Editing a minibinder against a cyanobacterial DUF6985 protein

Our target is a DUF6985 domain-containing protein from Cyanophyceae, the cyanobacteria. The site has two parts: the end of a helix with exposed hydrophobic side chains, and a loop rich in acidic residues. We start from a helical minibinder of 89 residues.

Target sequence: MTLHDSDFGPMHFDGSHWRLERRVRFNGVDIPVQIEPEDADTRTLSSVQREAVQLALTLPPDVLVLAAPAVVQNYEVYRDLIGDEAMPLLSASIDVWQAVQPSYIEVPPHGEITTPTFLLFAECDWDVEHGLVVRFRNGHADASSQQGELGLEG

Starting binder: SRILMLAGLRRALLEAIKRAKARGEDVSDLQRAYTAAQEFLKGSPAFREFRRRDPPRLDRIAAGLAEVFGQYTPAELVRAAYAVLRALQ

Here is the predicted structure of the unmutated complex.
């Protein structure tokens, strides 16, 4: 099912998510944006989800610099476990992005959460099975995880 | 499948590293085996396809295998990981 959204342009529903036709450039990769609707039956998007999509579509030019600390926290947890040979000490936080391959952005259901939130899903060199998820709240990266679960709060 | 077995061994190796570090034990053999498993899976089209097709099923199978392998000693884990890697080449 395809919908033309006045703010975001064409979107296609694939059975579980709305997917925007337009893409976002992140770390040198053009990636899709998808939205899990608040209600699967009506496929509705809340105003807070729409704000999260807007933020994802208007990322600042220095987003990689600003988001790097959240990703480095996860990198360092693995480095402590796996060792320096496989995971060298980063000369600068921005260098972490050389080990990250973005896949897509997802805007989850927000329910009663009022903070616009989107999640960057990516592959990363240090966990081939779980990859990486980076949480952006109000357009700012504040957490990342390997286990595939980040809450909208925390 | 041997790919899924290696995925379970990779998880078990990471947990064994955590336990060994908590006890102040040498982790270098465990770390090398973990890295070898990780690098093989990273380069495996079969693993990527399992992960793409049904991520929850991959998670359940790998977790179940990791629970079984969690009863192995560190030396047994390392040997099992290399045995599976040899069989996959």

On the target, the helix end carries Asp80, Leu81 and Ile82, and the loop stretch runs from Asp125 to Gly131. Every edit is to the binder and is compared with the running best. Both the structures and the shifts in binding come from computation, and no experiment has checked them.

Variant 1. We begin with Ala7Val, Ile17Trp and Tyr34Phe, and the modelled interaction gets much weaker. Originally, binder Ile17 rests on target Leu81 and Tyr34 on target Ile82, while Ala7 only grazes the loop. The variant cannot be placed reliably on the target, so we cannot say which edit is responsible.

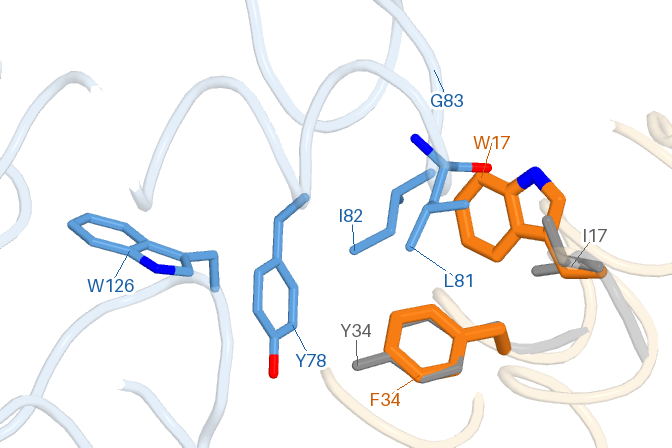
Ile17Trp and Tyr34Phe are overlaid on the earlier pose near target Leu81 and Ile82, with old side chains gray, new ones orange and target residues blue. Each close-up shows one of several predicted models, with close polar atoms joined by dashes; the text counts only contacts that most of the models share.

Variant 2. Ile17Ala, Tyr34Phe and Arg51Met together come out far behind in the prediction. Binder Arg51 normally forms a salt bridge with target Glu123 and hydrogen bonds to the backbone of Val128 and Glu129. Methionine can do neither, which may matter, but with three edits and no trustworthy pose the cause stays open.

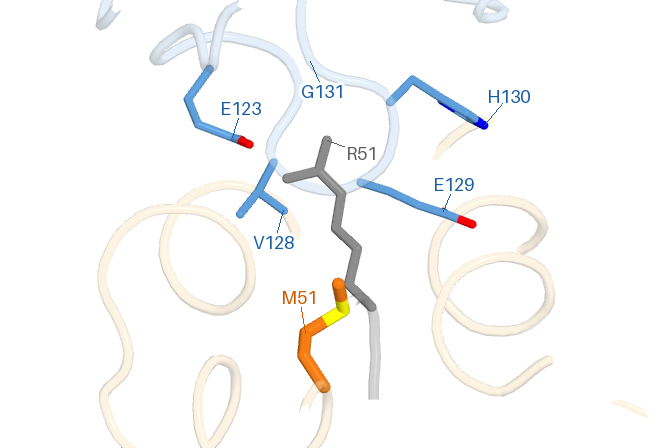
Arg51Met is overlaid on the earlier pose beside target Glu123, Val128 and Glu129.

Variant 3. With Gln38Ile alone, predicted affinity decreases sharply. The binder's glutamine hydrogen bonds to the target backbone at Asp125, Trp126 and Val128. Isoleucine lies against Trp126 and Val128 but has no polar group, so hydrophobic contact appears to be a poor substitute for those bonds.

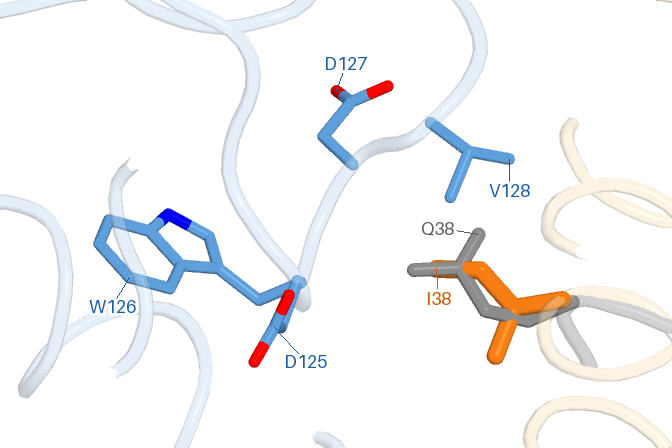
Gln38Ile is shown against the target loop from Asp125 to Val128.

Variant 4. Next come Phe47Trp and Ala62Val, and the modelled interaction gets stronger. On the binder's third helix, tryptophan keeps phenylalanine's contacts with target Val128 and Glu129, and its ring NH adds a hydrogen bond to the Val128 backbone. Binder position 62 hardly reaches the target either way, so tryptophan is the likelier contributor, though it is not tested alone. Both edits enter the running best.

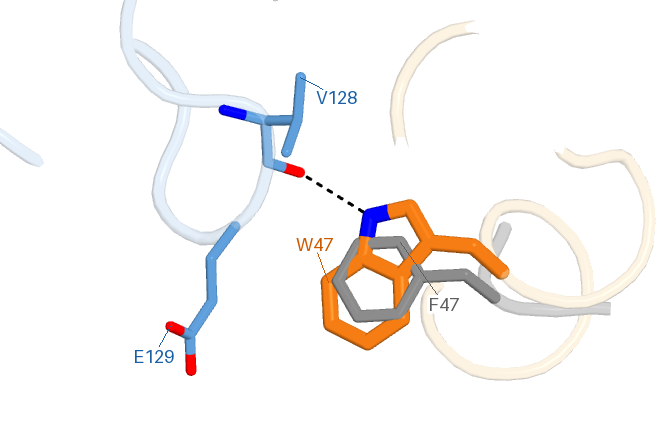
Phe47Trp is shown with target Val128 and Glu129.

Variant 5. Lys42Tyr is expected to hurt a great deal. The binder's lysine forms a salt bridge with target Asp125 and leans on Val128. Tyrosine touches both and even hydrogen bonds to Asp125, which suggests that the missing ingredient is the positive charge.

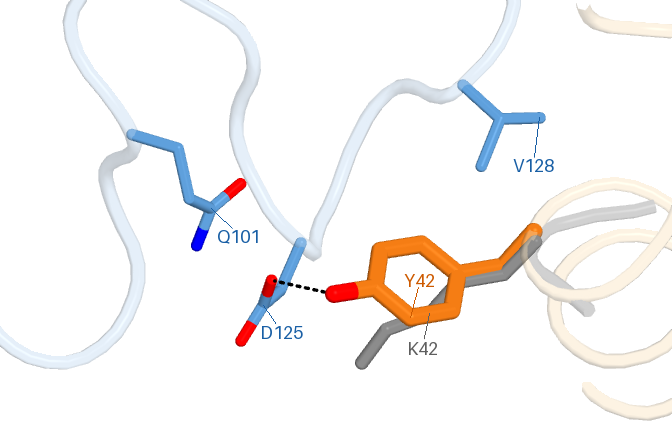
Lys42Tyr appears with target Gln101, Asp125 and Val128.

Variant 6. Gln31Lys falls far behind in the prediction. Lysine stays against target Ile82 but loses glutamine's hydrogen bond to the Leu81 backbone. Other contacts go too, including binder Leu14 with target Leu81, so that bond may help seat the binder on the helix end.

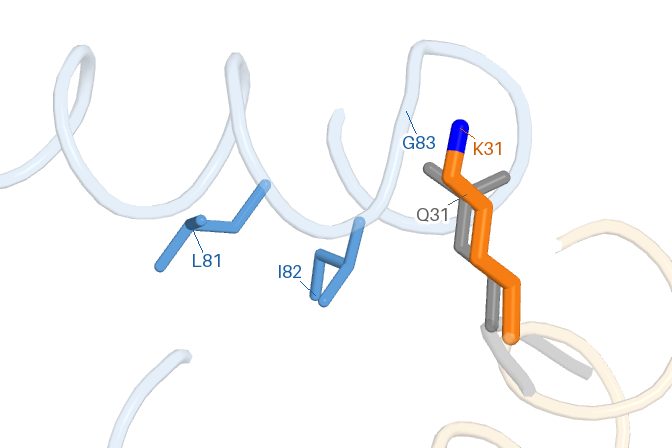
Gln31Lys is drawn beside target Leu81, Ile82 and Gly83.

Variant 7. When Lys21His is paired with Lys42Val, predicted affinity decreases steeply. Binder His21 still hydrogen bonds to target Asp80, though no longer to its backbone. Val42 keeps touching target Val128 but cannot form the salt bridge to Asp125. That loss echoes variant 5, although either edit could contribute.

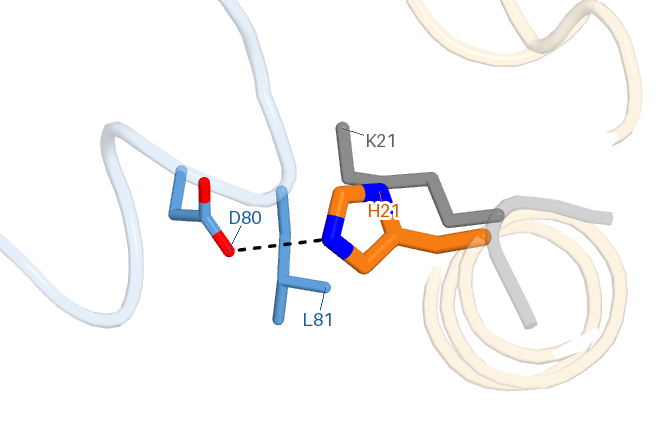
Lys21His is shown with target Asp80 and Leu81.

Variant 8. Thr35Val with Lys42Arg leaves the modelled interaction about the same. Valine sits on target Ala86 as the similarly shaped threonine does, and arginine preserves both the salt bridge to target Asp125 and the contact with Val128. Either positive side chain seems acceptable here. Neither edit is carried forward from this variant.

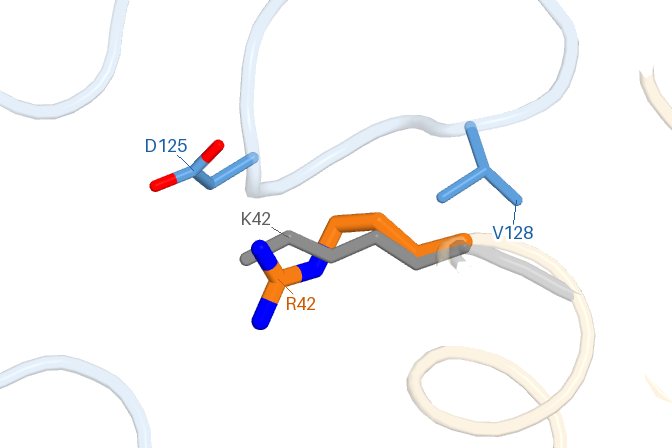
Lys42Arg appears beside target Asp125 and Val128.

Variant 9. Now take Lys18Arg, Lys21Arg and Gln31His: the modelled interaction gets far weaker. In the running best, both binder lysines lie against target Leu81, while Lys21 and Gln31 hydrogen bond to the backbone of that helix end. The charges are largely conserved, so shape may be at issue, but there is no dependable pose to tell us.

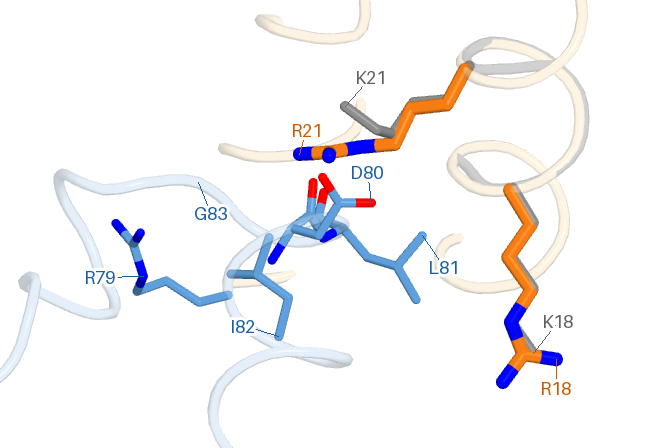
Lys21Arg and Lys18Arg are overlaid on the earlier pose near target Asp80 and Leu81.

Variant 10. Leu14Phe, Trp47Phe and Asp59Ser come out behind in the prediction. Binder Phe14 reaches target Tyr78 and Ile82 as well as Leu81, and Ser59 removes a negative charge near target Glu129. However, Phe47 gives up the bond to the target's Val128 backbone, and binder Gln38 loses its hold on Trp126. Those losses plausibly outweigh the added packing.

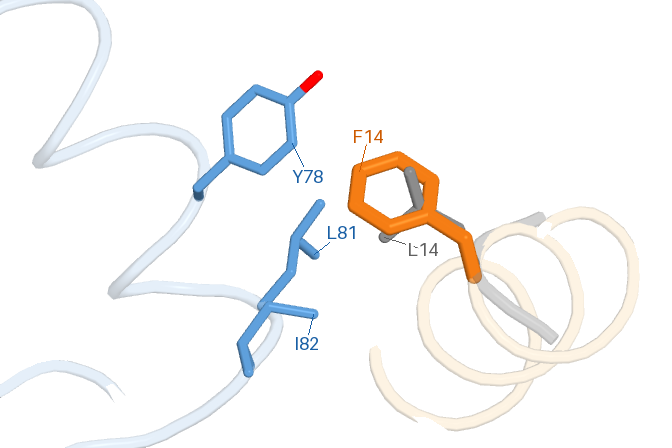
Leu14Phe is drawn among target Tyr78, Leu81 and Ile82.

Variant 11. Arg11Ala plus Trp47Met is expected to hurt badly. Alanine drops the salt bridge to target Glu129, and methionine makes no lasting contact where tryptophan held Val128. Binder Gln38 and Leu41 also lose contacts with the loop, so this whole side of the interface seems to loosen.

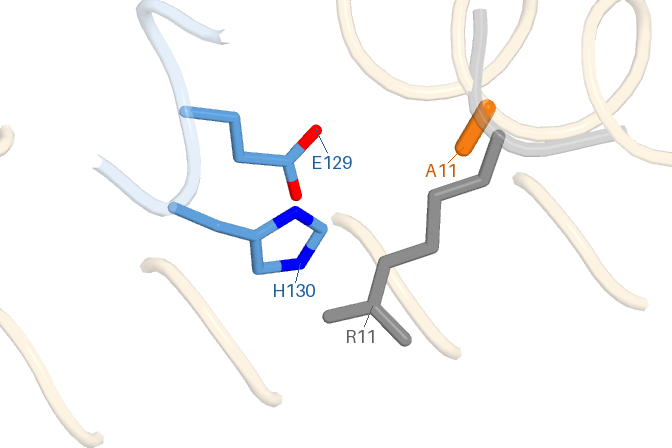
Arg11Ala is shown with target Glu129 and His130.

Variant 12. With Leu41Val, predicted affinity decreases. Both side chains touch target Val128, while binder Arg11 trades its packing against target Glu129 for a hydrogen bond to His130. The contacts do not clearly explain the result; valine's shorter reach or its poorer fit to a helix might.

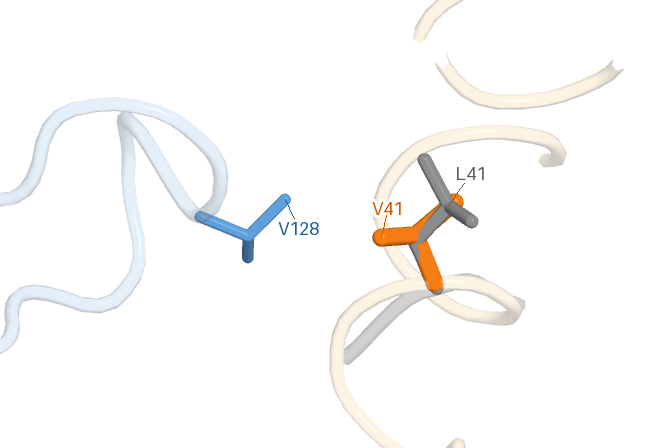
Leu41Val appears next to target Val128.

Variant 13. Leu14Gly, Gln38Glu and Val62Ile make the modelled interaction much weaker. No convincing pose emerges, so we can only reason from chemistry. Glycine removes the side chain that meets target Leu81, and glutamate, unable to donate glutamine's hydrogen bonds, would bring negative charge to an acidic loop. Binder position 62 has little contact to lose.

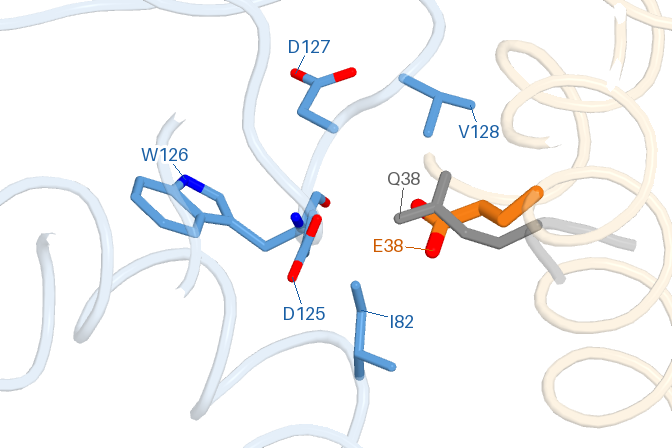
Gln38Glu is shown with target Ile82 and the loop from Asp125 to Val128.

Variant 14. Combining Gln38Thr and Lys42Tyr puts the design far behind in the prediction. Its placement on the target is uncertain. Threonine is probably too short to reproduce glutamine's bonds to the loop backbone, and tyrosine again removes the charge facing target Asp125, an edit already costly by itself.

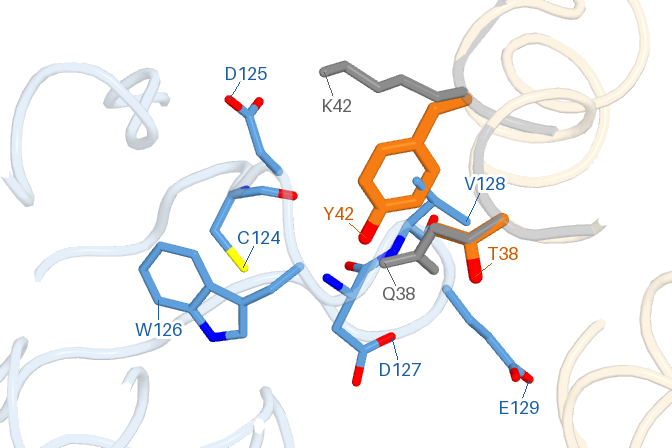
Gln38Thr and Lys42Tyr are overlaid on the earlier pose along target Cys124 to Glu129.

Variant 15. For Leu41Ala with Lys42Ile, predicted affinity decreases greatly. Both original binder residues touch target Val128, and the lysine also pairs with Asp125. Less packing and a lost charge are a reasonable guess at the cause, though the new complex is too uncertain to inspect.

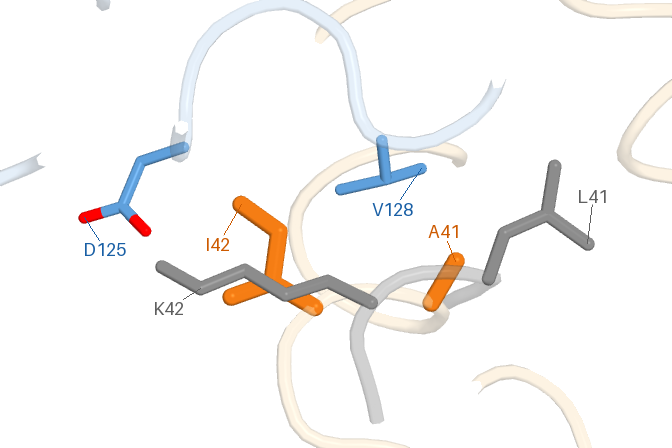
Lys42Ile and Leu41Ala are drawn with target Asp125 and Val128.

Variant 16. Arg11Tyr and Val62Ile are together expected to hurt. Tyrosine lies against target His130 and gives up arginine's salt bridge to Glu129. Binder Ile62 now touches Glu129, but a hydrocarbon is presumably a poor replacement for a polar partner to that carboxylate.

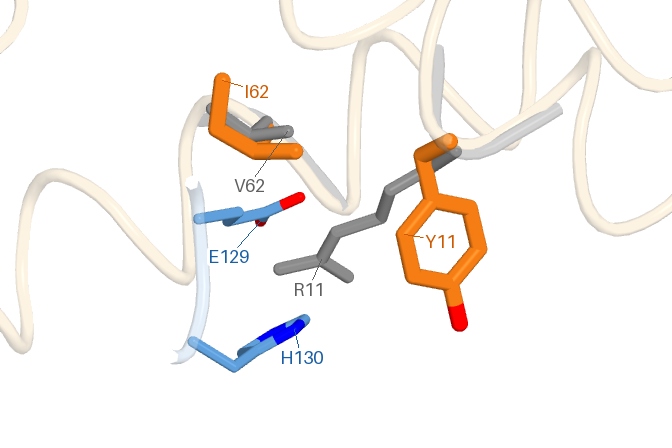
Arg11Tyr and Val62Ile appear with target Glu129 and His130.

Variant 17. With Gln31Arg, Tyr34His and Lys42Arg, predicted affinity increases. Binder Arg31 hydrogen bonds to the backbone of target Asp80, Leu81 and Ile82, where glutamine bonded only to Leu81, and binder Lys21 gains a salt bridge to Asp80. His34 and Arg42 keep their predecessors' partners, while binder Gln38 loses its bond to target Asp125. Arginine's broad, positive head suits the exposed carbonyls at a helix end and can span more of them than lysine, which may explain the contrast with variant 6. No edit is isolated here, and all three join the running best.

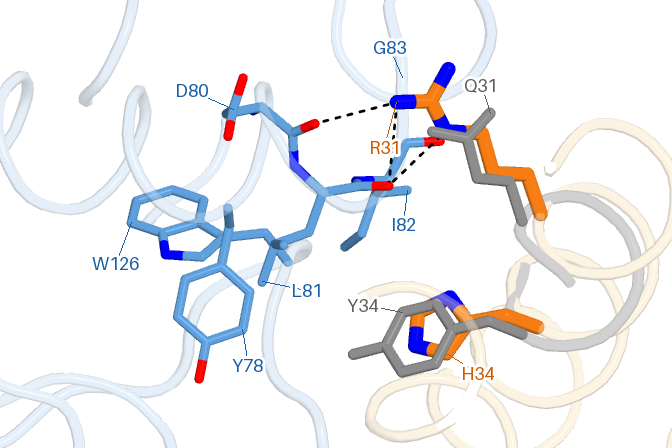
Gln31Arg and Tyr34His are shown with target Asp80, Leu81, Ile82 and Gly83.

Variant 18. Arg11His comes out ahead in the prediction. Histidine replaces the salt bridge to target Glu129 with a hydrogen bond and close packing. Binder Asp59 no longer sits near that like charge, although Trp47 loses its contact with Glu129. A compact polar partner may fit better here, especially as binder Arg10 still supplies a salt bridge. The edit is kept.

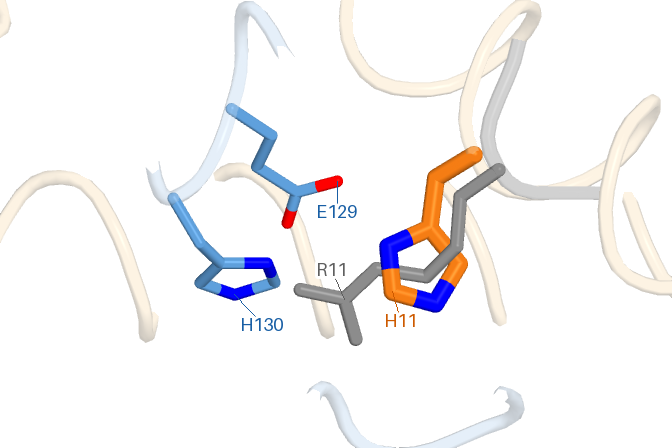
Arg11His is drawn beside target Glu129 and His130.

That makes variant 18 the overall best. It carries Arg11His, Gln31Arg, Tyr34His, Lys42Arg, Phe47Trp and Ala62Val, comes out far ahead of the start in the prediction, and has a confidently modelled interface.

Final binder: SRILMLAGLRHALLEAIKRAKARGEDVSDLRRAHTAAQEFLRGSPAWREFRRRDPPRLDRIVAGLAEVFGQYTPAELVRAAYAVLRALQ

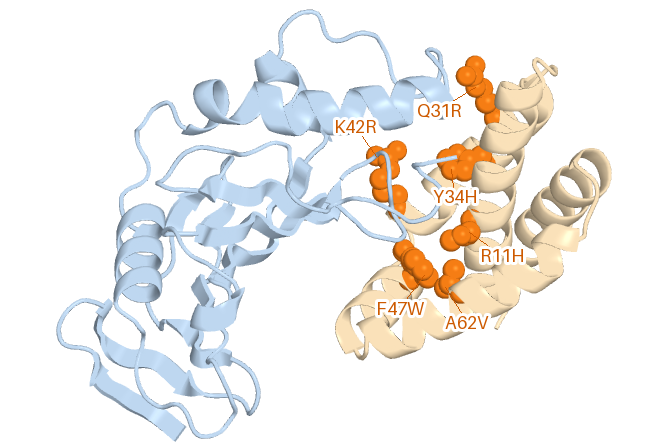
The whole final complex is shown with the target pale blue, the binder pale orange and side chains that differ from the start as orange spheres.

So what does this target want? Above all, the predictions favor side chains that donate hydrogen bonds to its exposed backbone. At the helix end, that means binder Arg31 and Lys21, supported by Leu14, Ile17 and Lys18 around target Leu81, and by a polar ring, histidine or tyrosine, at position 34 against target Ile82. Along the loop, it means binder Gln38, Trp47 and Arg51, with Leu41 covering target Val128.

The predictions also favor a partner for the acidic side chains: lysine or arginine at binder position 42 for target Asp125, Arg51 for target Glu123, and Arg10 with His11 for target Glu129.

As for what to avoid, the single edits argue against a hydrophobic replacement for Gln38, loss of the charge at 42, lysine at 31 and a shorter side chain at 41. Less directly, the combined edits argue against taking the hydrogen bond donor from 47 or leaving 11 without a polar link to target Glu129. In these models, extra hydrophobic contact does not appear to make up for a lost, well-placed polar bond.